Scientist: A tyrosine sits on a helix beside a strand in our target, an HMA domain-containing protein from Sulfolobaceae, and the binder is a nanobody.

The target sequence is MQEISFKVSGIYCENCVRKVYKALSTLKGVTDIQIIPNFNEEYAEVRLKCERKIPKEEIEDVISEVSQETPYHEYKVIWVKRRLLFS

The starting nanobody is QVQLVESGGGLVQAGGSLRLSCAASGSNFIFFYMGWYRQAPGKQRELVAAIDLFGITAYADSVKGRFTISRGNAKNTVYLQMNSLSVEDTAVYYCAARNLVNIKARLPDVRYEYWGQGTQVTVSS

A model of the two together, with the target as the first chain:
Amino acid sequence: MQEISFKVSGIYCENCVRKVYKALSTLKGVTDIQIIPNFNEEYAEVRLKCERKIPKEEIEDVISEVSQETPYHEYKVIWVKRRLLFS
Amino acid sequence: QVQLVESGGGLVQAGGSLRLSCAASGSNFIFFYMGWYRQAPGKQRELVAAIDLFGITAYADSVKGRFTISRGNAKNTVYLQMNSLSVEDTAVYYCAARNLVNIKARLPDVRYEYWGQGTQVTVSS
């Protein structure tokens, strides 16, 4: 079981969250999804559990596809590295 | 801190109607799952109705056709319209919510993390 975390930008409403849930649910092997939006900063934190290692490209592709299908919305995956204590 | 607050309970005659409301406060979650449970004295808490973020619903057999669950326009708000009430519907009704999604879980099998304090519904004969 693999866990992967990332952010998605462009998330400023409940409908954005619905579309991202739906897109991520199409990834083969994903078992659990958690999305924690920060509407003020227009992003959401995402945590996935998966039965396989998901290539980052697959995650980027499903998010890009739903972004292109959603007028006036631009969703992008942001890969976050571990931060230092003072950052 | 997340708080679920129920309202709309009370005393009603058999055959009557009530509408329960539940709202969440203190959370930046969007709860994917929300639902209503009830517990009568001496009985186990049971699922009444559940709804997910996509609007898919599930109902206990005992309330199908009489009760309707819906999500409100406000974030993390859910309603339960209860029609054709009978004395067997007398219970404390609890709002429940969950953010974590298991893709393979079926809606009636969802286990909830957040619970309200409950609102009493009493149906008189």

How do they meet?

Colleague: All structures and outcomes here are computed predictions, untested by experiment. That tyrosine, target Y21, touches binder F32 in CDR1, L53 and F54 in CDR2, and V101 in CDR3. CDR3 also pairs its backbone with the target strand at T31 and I33.

Scientist: What do the binder substitutions N99→I and K104→N do?

Colleague: They are predicted to destabilize the complex greatly. N99 hydrogen-bonds to target Y21 and Q34, and K104 forms a salt bridge with target E51. Removing an amide and a charge may cost those links, but the variant has no reliable placement to inspect.

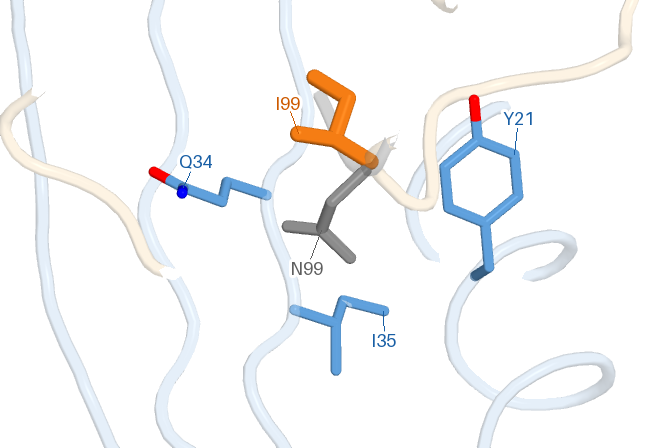
N99→I is shown near target Y21, Q34 and I35, with the old side chain gray, the new one orange and target residues blue. In every panel, a dashed line is a polar contact in that particular model; some don't hold up in repeat predictions, and the text doesn't count them.

Scientist: And N99→V, V101→S and I103→L?

Colleague: That design is far less likely to bind, by the model. Originally V101 rests on target Y21, and I103 against target S25, V30, T31 and I33. The new arrangement is uncertain, so the blame cannot be divided.

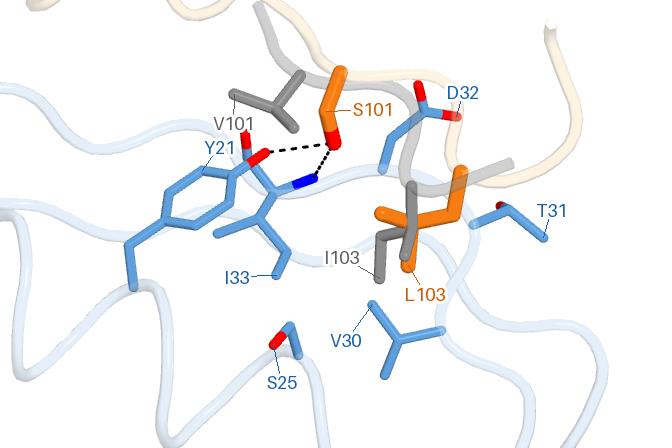
V101→S and I103→L appear with target Y21, S25, V30 and I33.

Scientist: What about V101→T, N102→T and I103→L?

Colleague: Strong destabilization is predicted. N102 only grazes target T31 and D32, whereas V101 and I103 supply nonpolar packing. Disturbing that packing may be the cost, though the model settles on no clear pose.

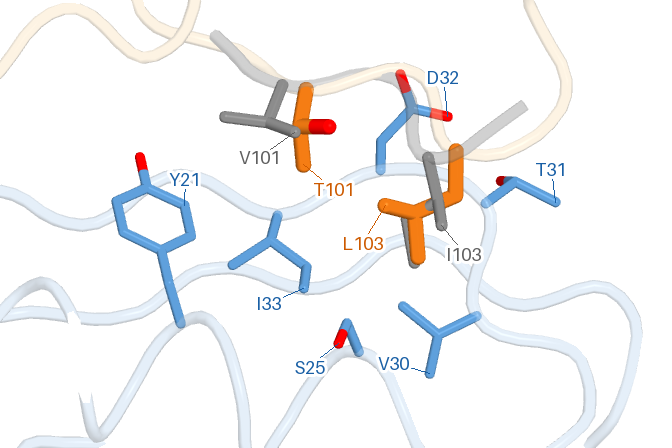
I103→L and V101→T are drawn beside target Y21, S25, T31 and I33.

Scientist: Suppose we take L100→T, I103→P and K104→R.

Colleague: By the model, this design is far more likely to bind, and it becomes the running best. Position 100 shifts from target Q34 to D32, and binder N102 settles against target T31. P103 keeps isoleucine's packing but, lacking an amide hydrogen, loses the backbone bond to T31. R104 only brushes target E51. Proline may hold the loop in a useful shape, but its effect is not isolated.

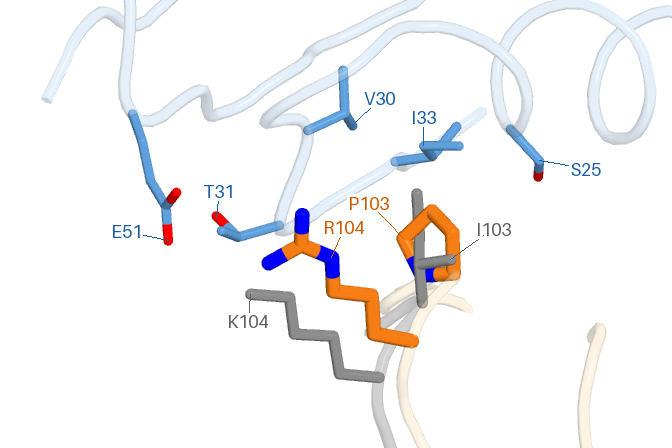
I103→P and K104→R are shown with target S25, V30, T31, I33 and E51.

Scientist: Building on that, how do F29→Y, N99→S and V101→G fare?

Colleague: They are predicted to destabilize the complex. Y29 still meets target I36, and S99 trades a hydrogen bond with target Y21 for one with Q34. G101 keeps the backbone bond to target I33, but it and binder L53 stop packing against Y21. Gains elsewhere, including a salt bridge from binder R98 to target D32, apparently do not compensate.

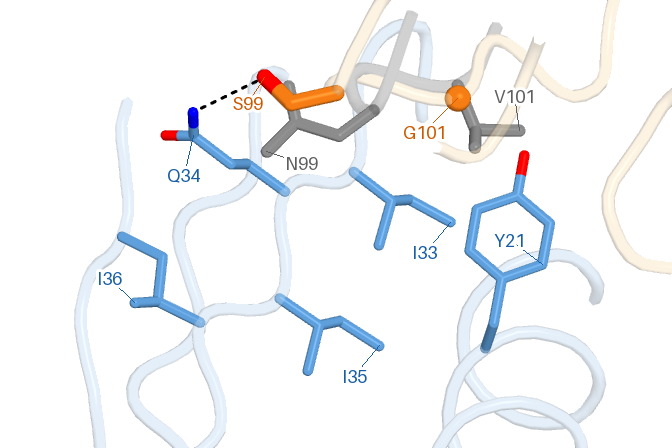
V101→G and N99→S appear near target Y21, I33 and Q34.

Scientist: And F29→Y and V101→G with F32→P?

Colleague: Binding is much less likely, by the model. P32 stays against target Y21 while G101 leaves it, and Y29 adds target Q34. Binder I30 loses target F39, and binder L53 loses its contact with target E14 and backbone bond to R18, suggesting a looser modelled hold on the helix.

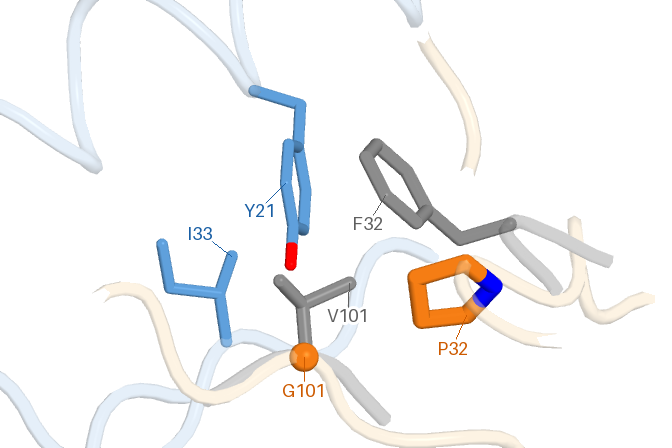
V101→G and F32→P are drawn with target Y21 and I33.

Scientist: What happens with I30→K and N99→Q?

Colleague: The pair is predicted to destabilize the complex severely. I30 lies among target E14, V17, P37 and F39, a mostly nonpolar patch that probably suits lysine poorly. Without a dependable pose, the fate of N99's backbone bond to target Y21 is unknown.

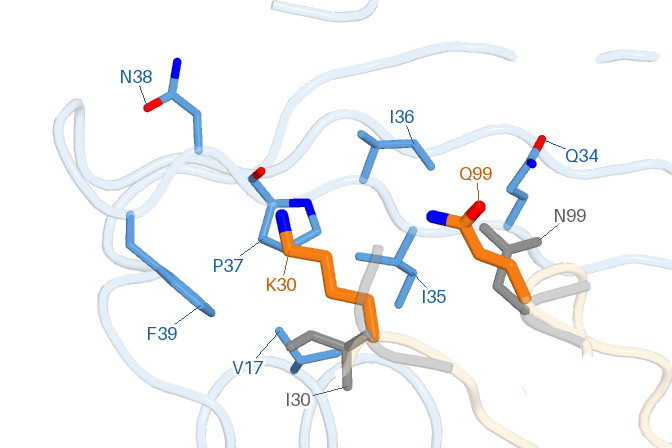
I30→K and N99→Q are laid onto the earlier design's pose near target V17, Q34, P37 and F39.

Scientist: How about L53→K, V101→G and P103→M?

Colleague: The model finds this design far less likely to bind and cannot place it reliably. L53 lies along target E14, R18 and Y21, where lysine might be repelled by the arginine. Adding glycine while removing proline could also slacken CDR3.

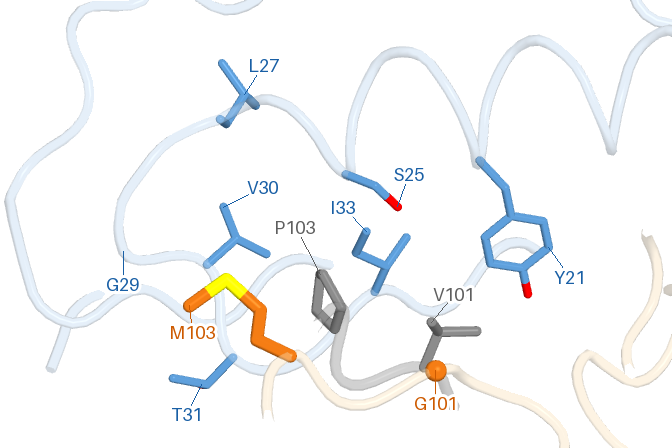
P103→M and V101→G are overlaid on the earlier design's pose beside target Y21, S25, V30 and I33.

Scientist: And F29→V, F32→P and L53→E?

Colleague: A large destabilization is predicted, with no trustworthy pose. The substitutions remove rings from target I36 and Y21 and put a charge where leucine meets the helix. Both charges at binder position 53 now appear in losing designs, hinting that nonpolar packing matters there.

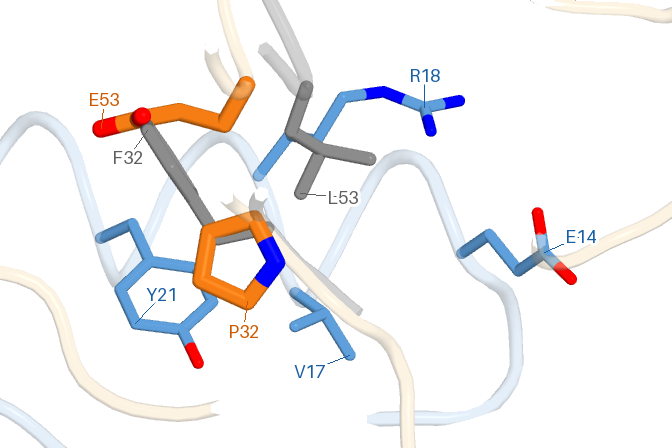
L53→E and F32→P are shown with target E14, V17, R18 and Y21.

Scientist: What of N28→I with F32→P?

Colleague: This is predicted to stabilize the complex, and both substitutions join the running best. N28 hardly reaches target P37, whereas I28 lies against target I36, plausibly a good hydrophobic match. P32 retains the contact with target Y21. Target D32 also gains a salt bridge from binder R98 and a hydrogen bond from binder T100.

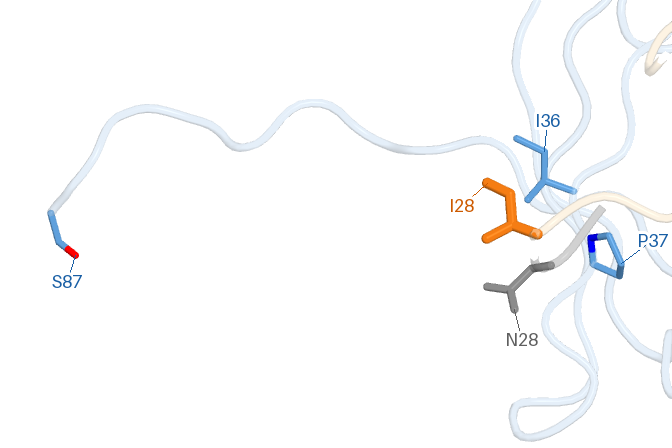
N28→I appears beside target I36, P37 and S87.

Scientist: From there, what do A58→D and V101→G give?

Colleague: They give a design much less likely to bind, by the model. A58 has no lasting target contact, and glycine removes the side chain that meets target Y21. The new pose is unresolved, so contacts explain little.

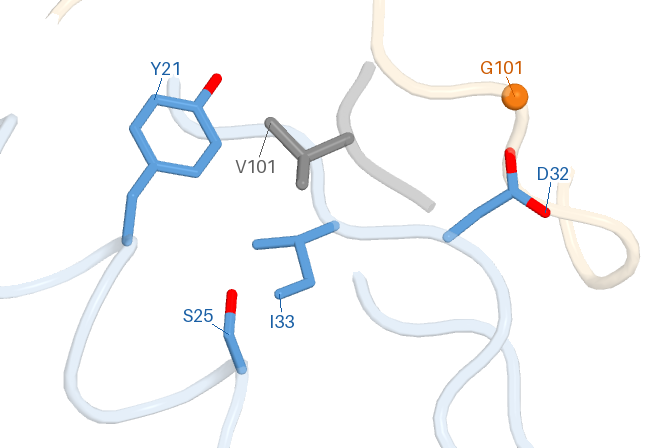
V101→G is placed on the earlier design's pose near target Y21, S25, D32 and I33.

Scientist: Consider I28→A, I30→Y and V101→N.

Colleague: Together they are predicted to destabilize the complex sharply. A28 gives up most of the contact with target I36, and binder T100 loses its hydrogen bond to target D32. These losses may outweigh Y30's new hydrogen bonds to target E14 and the I35 backbone. N101 keeps valine's contacts.

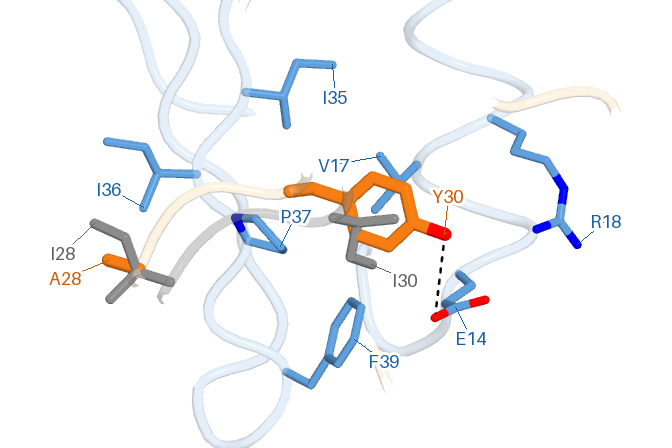
I30→Y and I28→A are drawn with target E14, V17, I35 and I36.

Scientist: What about F29→Y, F54→L and P103→L?

Colleague: The model makes binding far less likely. Y29 loses target Q34, L54 only skims target R18 and K22, and binder R98 and T100 lose their bonds to target D32. L103 restores the backbone bond to target T31, so regaining that bond evidently is not enough.

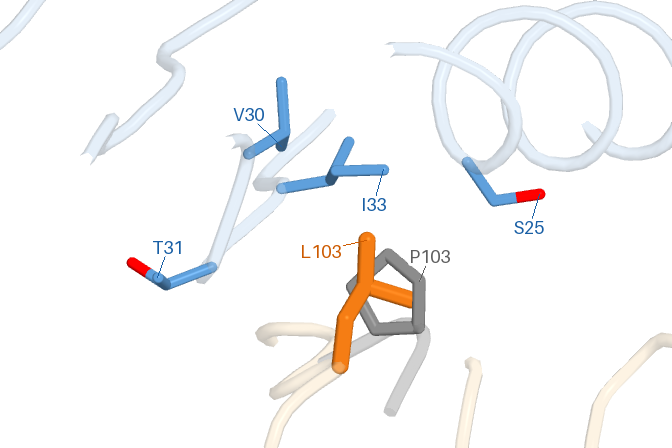
P103→L is shown against target S25, V30, T31 and I33.

Scientist: And just F29→Y with V101→G?

Colleague: The complex is predicted to be greatly destabilized. Y29 keeps target Q34 and I36, and target Y21 loses binder V101 but gains binder F54. Such modest changes do not explain so large a drop.

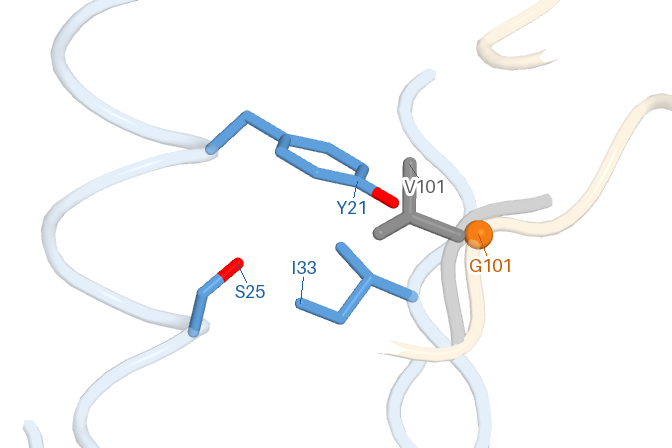
V101→G appears with target Y21, S25 and I33.

Scientist: What if F29→Y is paired with F54→L?

Colleague: That design is less likely to bind, by the model. Y29 holds target I36 but loses Q34. Where F54 leans on target R18 and K22, the smaller leucine only grazes K22.

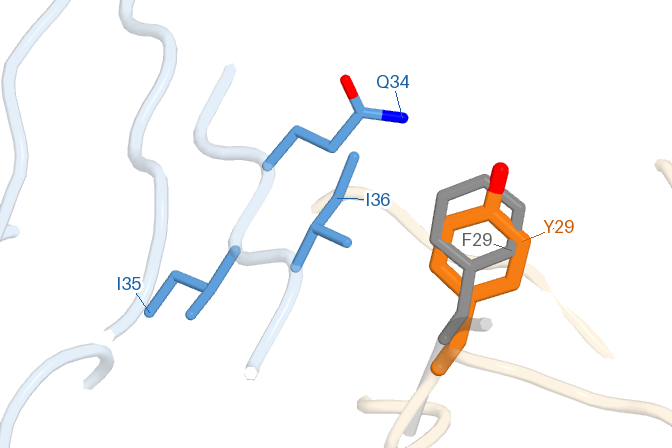
F29→Y is drawn beside target Q34, I35 and I36.

Scientist: And F54→L with N99→S?

Colleague: Predicted stability is about unchanged, so the running best stays. L54 makes no persistent target contact, while S99 turns asparagine's glancing contacts into hydrogen bonds with target Y21 and Q34. Loss and gain may cancel.

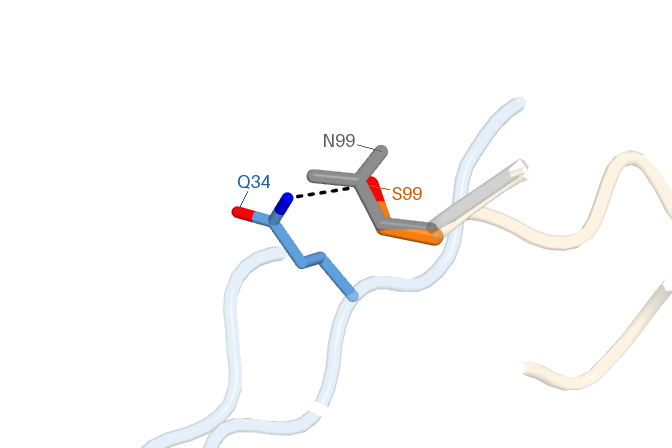
N99→S is shown with target Q34.

Scientist: How do I30→N and V101→R fare?

Colleague: By the model, they leave the nanobody far less likely to bind, with no convincing placement. I30 covers target E14, V17 and F39, and V101 sits against target Y21. A polar amide and a long charged chain may fit those spots poorly.

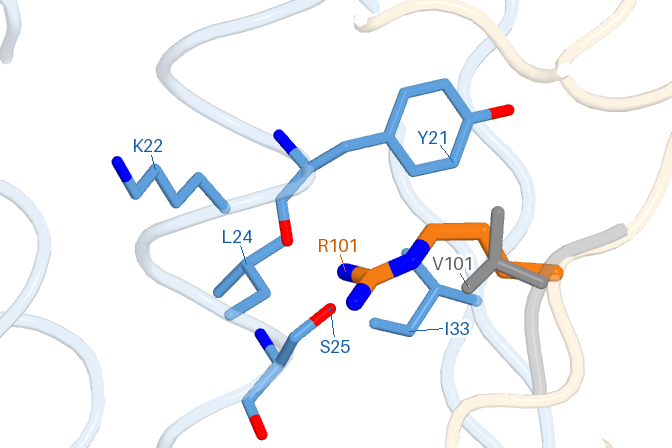
V101→R is laid onto the earlier design's pose near target Y21, K22, S25 and I33.

Scientist: What about F54→L with V101→G?

Colleague: The pair is predicted to stabilize the complex and is carried forward. L54 lies against target Y21 and K22 instead of R18 and K22. G101 leaves Y21 but keeps its backbone bond to target I33. Binder I30 loses target E14 and gains a backbone bond to I35, binder T100 moves its hydrogen bond from target D32 to Q34, and binder R98 loses its salt bridge. Neither substitution improves a design in its other combinations, so they may work together to reseat the loops.

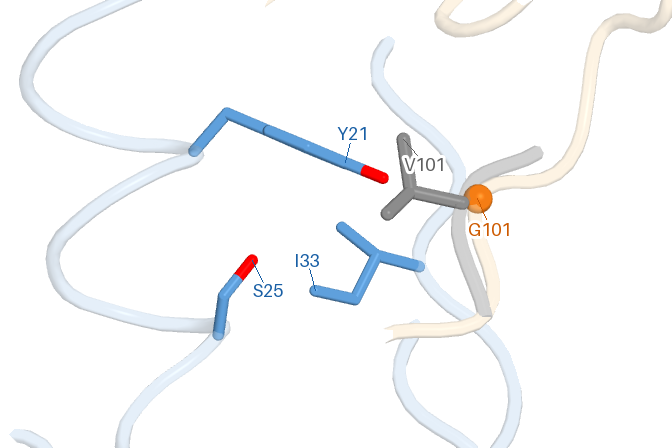
V101→G is drawn near target Y21, S25 and I33.

Scientist: Which design is best overall?

Colleague: That one, which is far more likely to bind than the start, by the model, and has a confidently predicted interface. It carries N28→I, F32→P, F54→L, L100→T, V101→G, I103→P and K104→R.

Its sequence is QVQLVESGGGLVQAGGSLRLSCAASGSIFIFPYMGWYRQAPGKQRELVAAIDLLGITAYADSVKGRFTISRGNAKNTVYLQMNSLSVEDTAVYYCAARNTGNPRARLPDVRYEYWGQGTQVTVSS

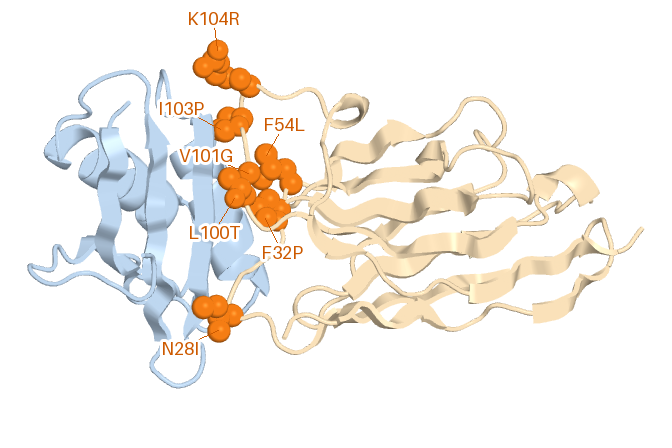
The whole final complex shows the target in pale blue and the binder in pale orange, with side chains that differ from the start as orange spheres.

Scientist: So what does this target want from a binder?

Colleague: The predictions favor nonpolar side chains in CDR1 and CDR2: I28 and F29 over target I36, I30 against target V17 and P37, and P32, L53 and L54 around target Y21. Along the strand, they favor backbone pairing from binder I30 and G101 to target I35 and I33, with small polar residues at 99 and 100 bonding to target Q34. Binder P103 fits against target S25, V30 and I33, while binder R104 and framework R71 form salt bridges with target E51 and E14, though R71 also sits near the like charge of target R18.

They disfavor designs with tyrosine at binder position 29, polar or charged replacements at 30 and 53, or leucine or methionine at 103. Glycine at 101 is favored only alongside leucine at 54. Since every substitution comes with others, these preferences are inferences from combinations.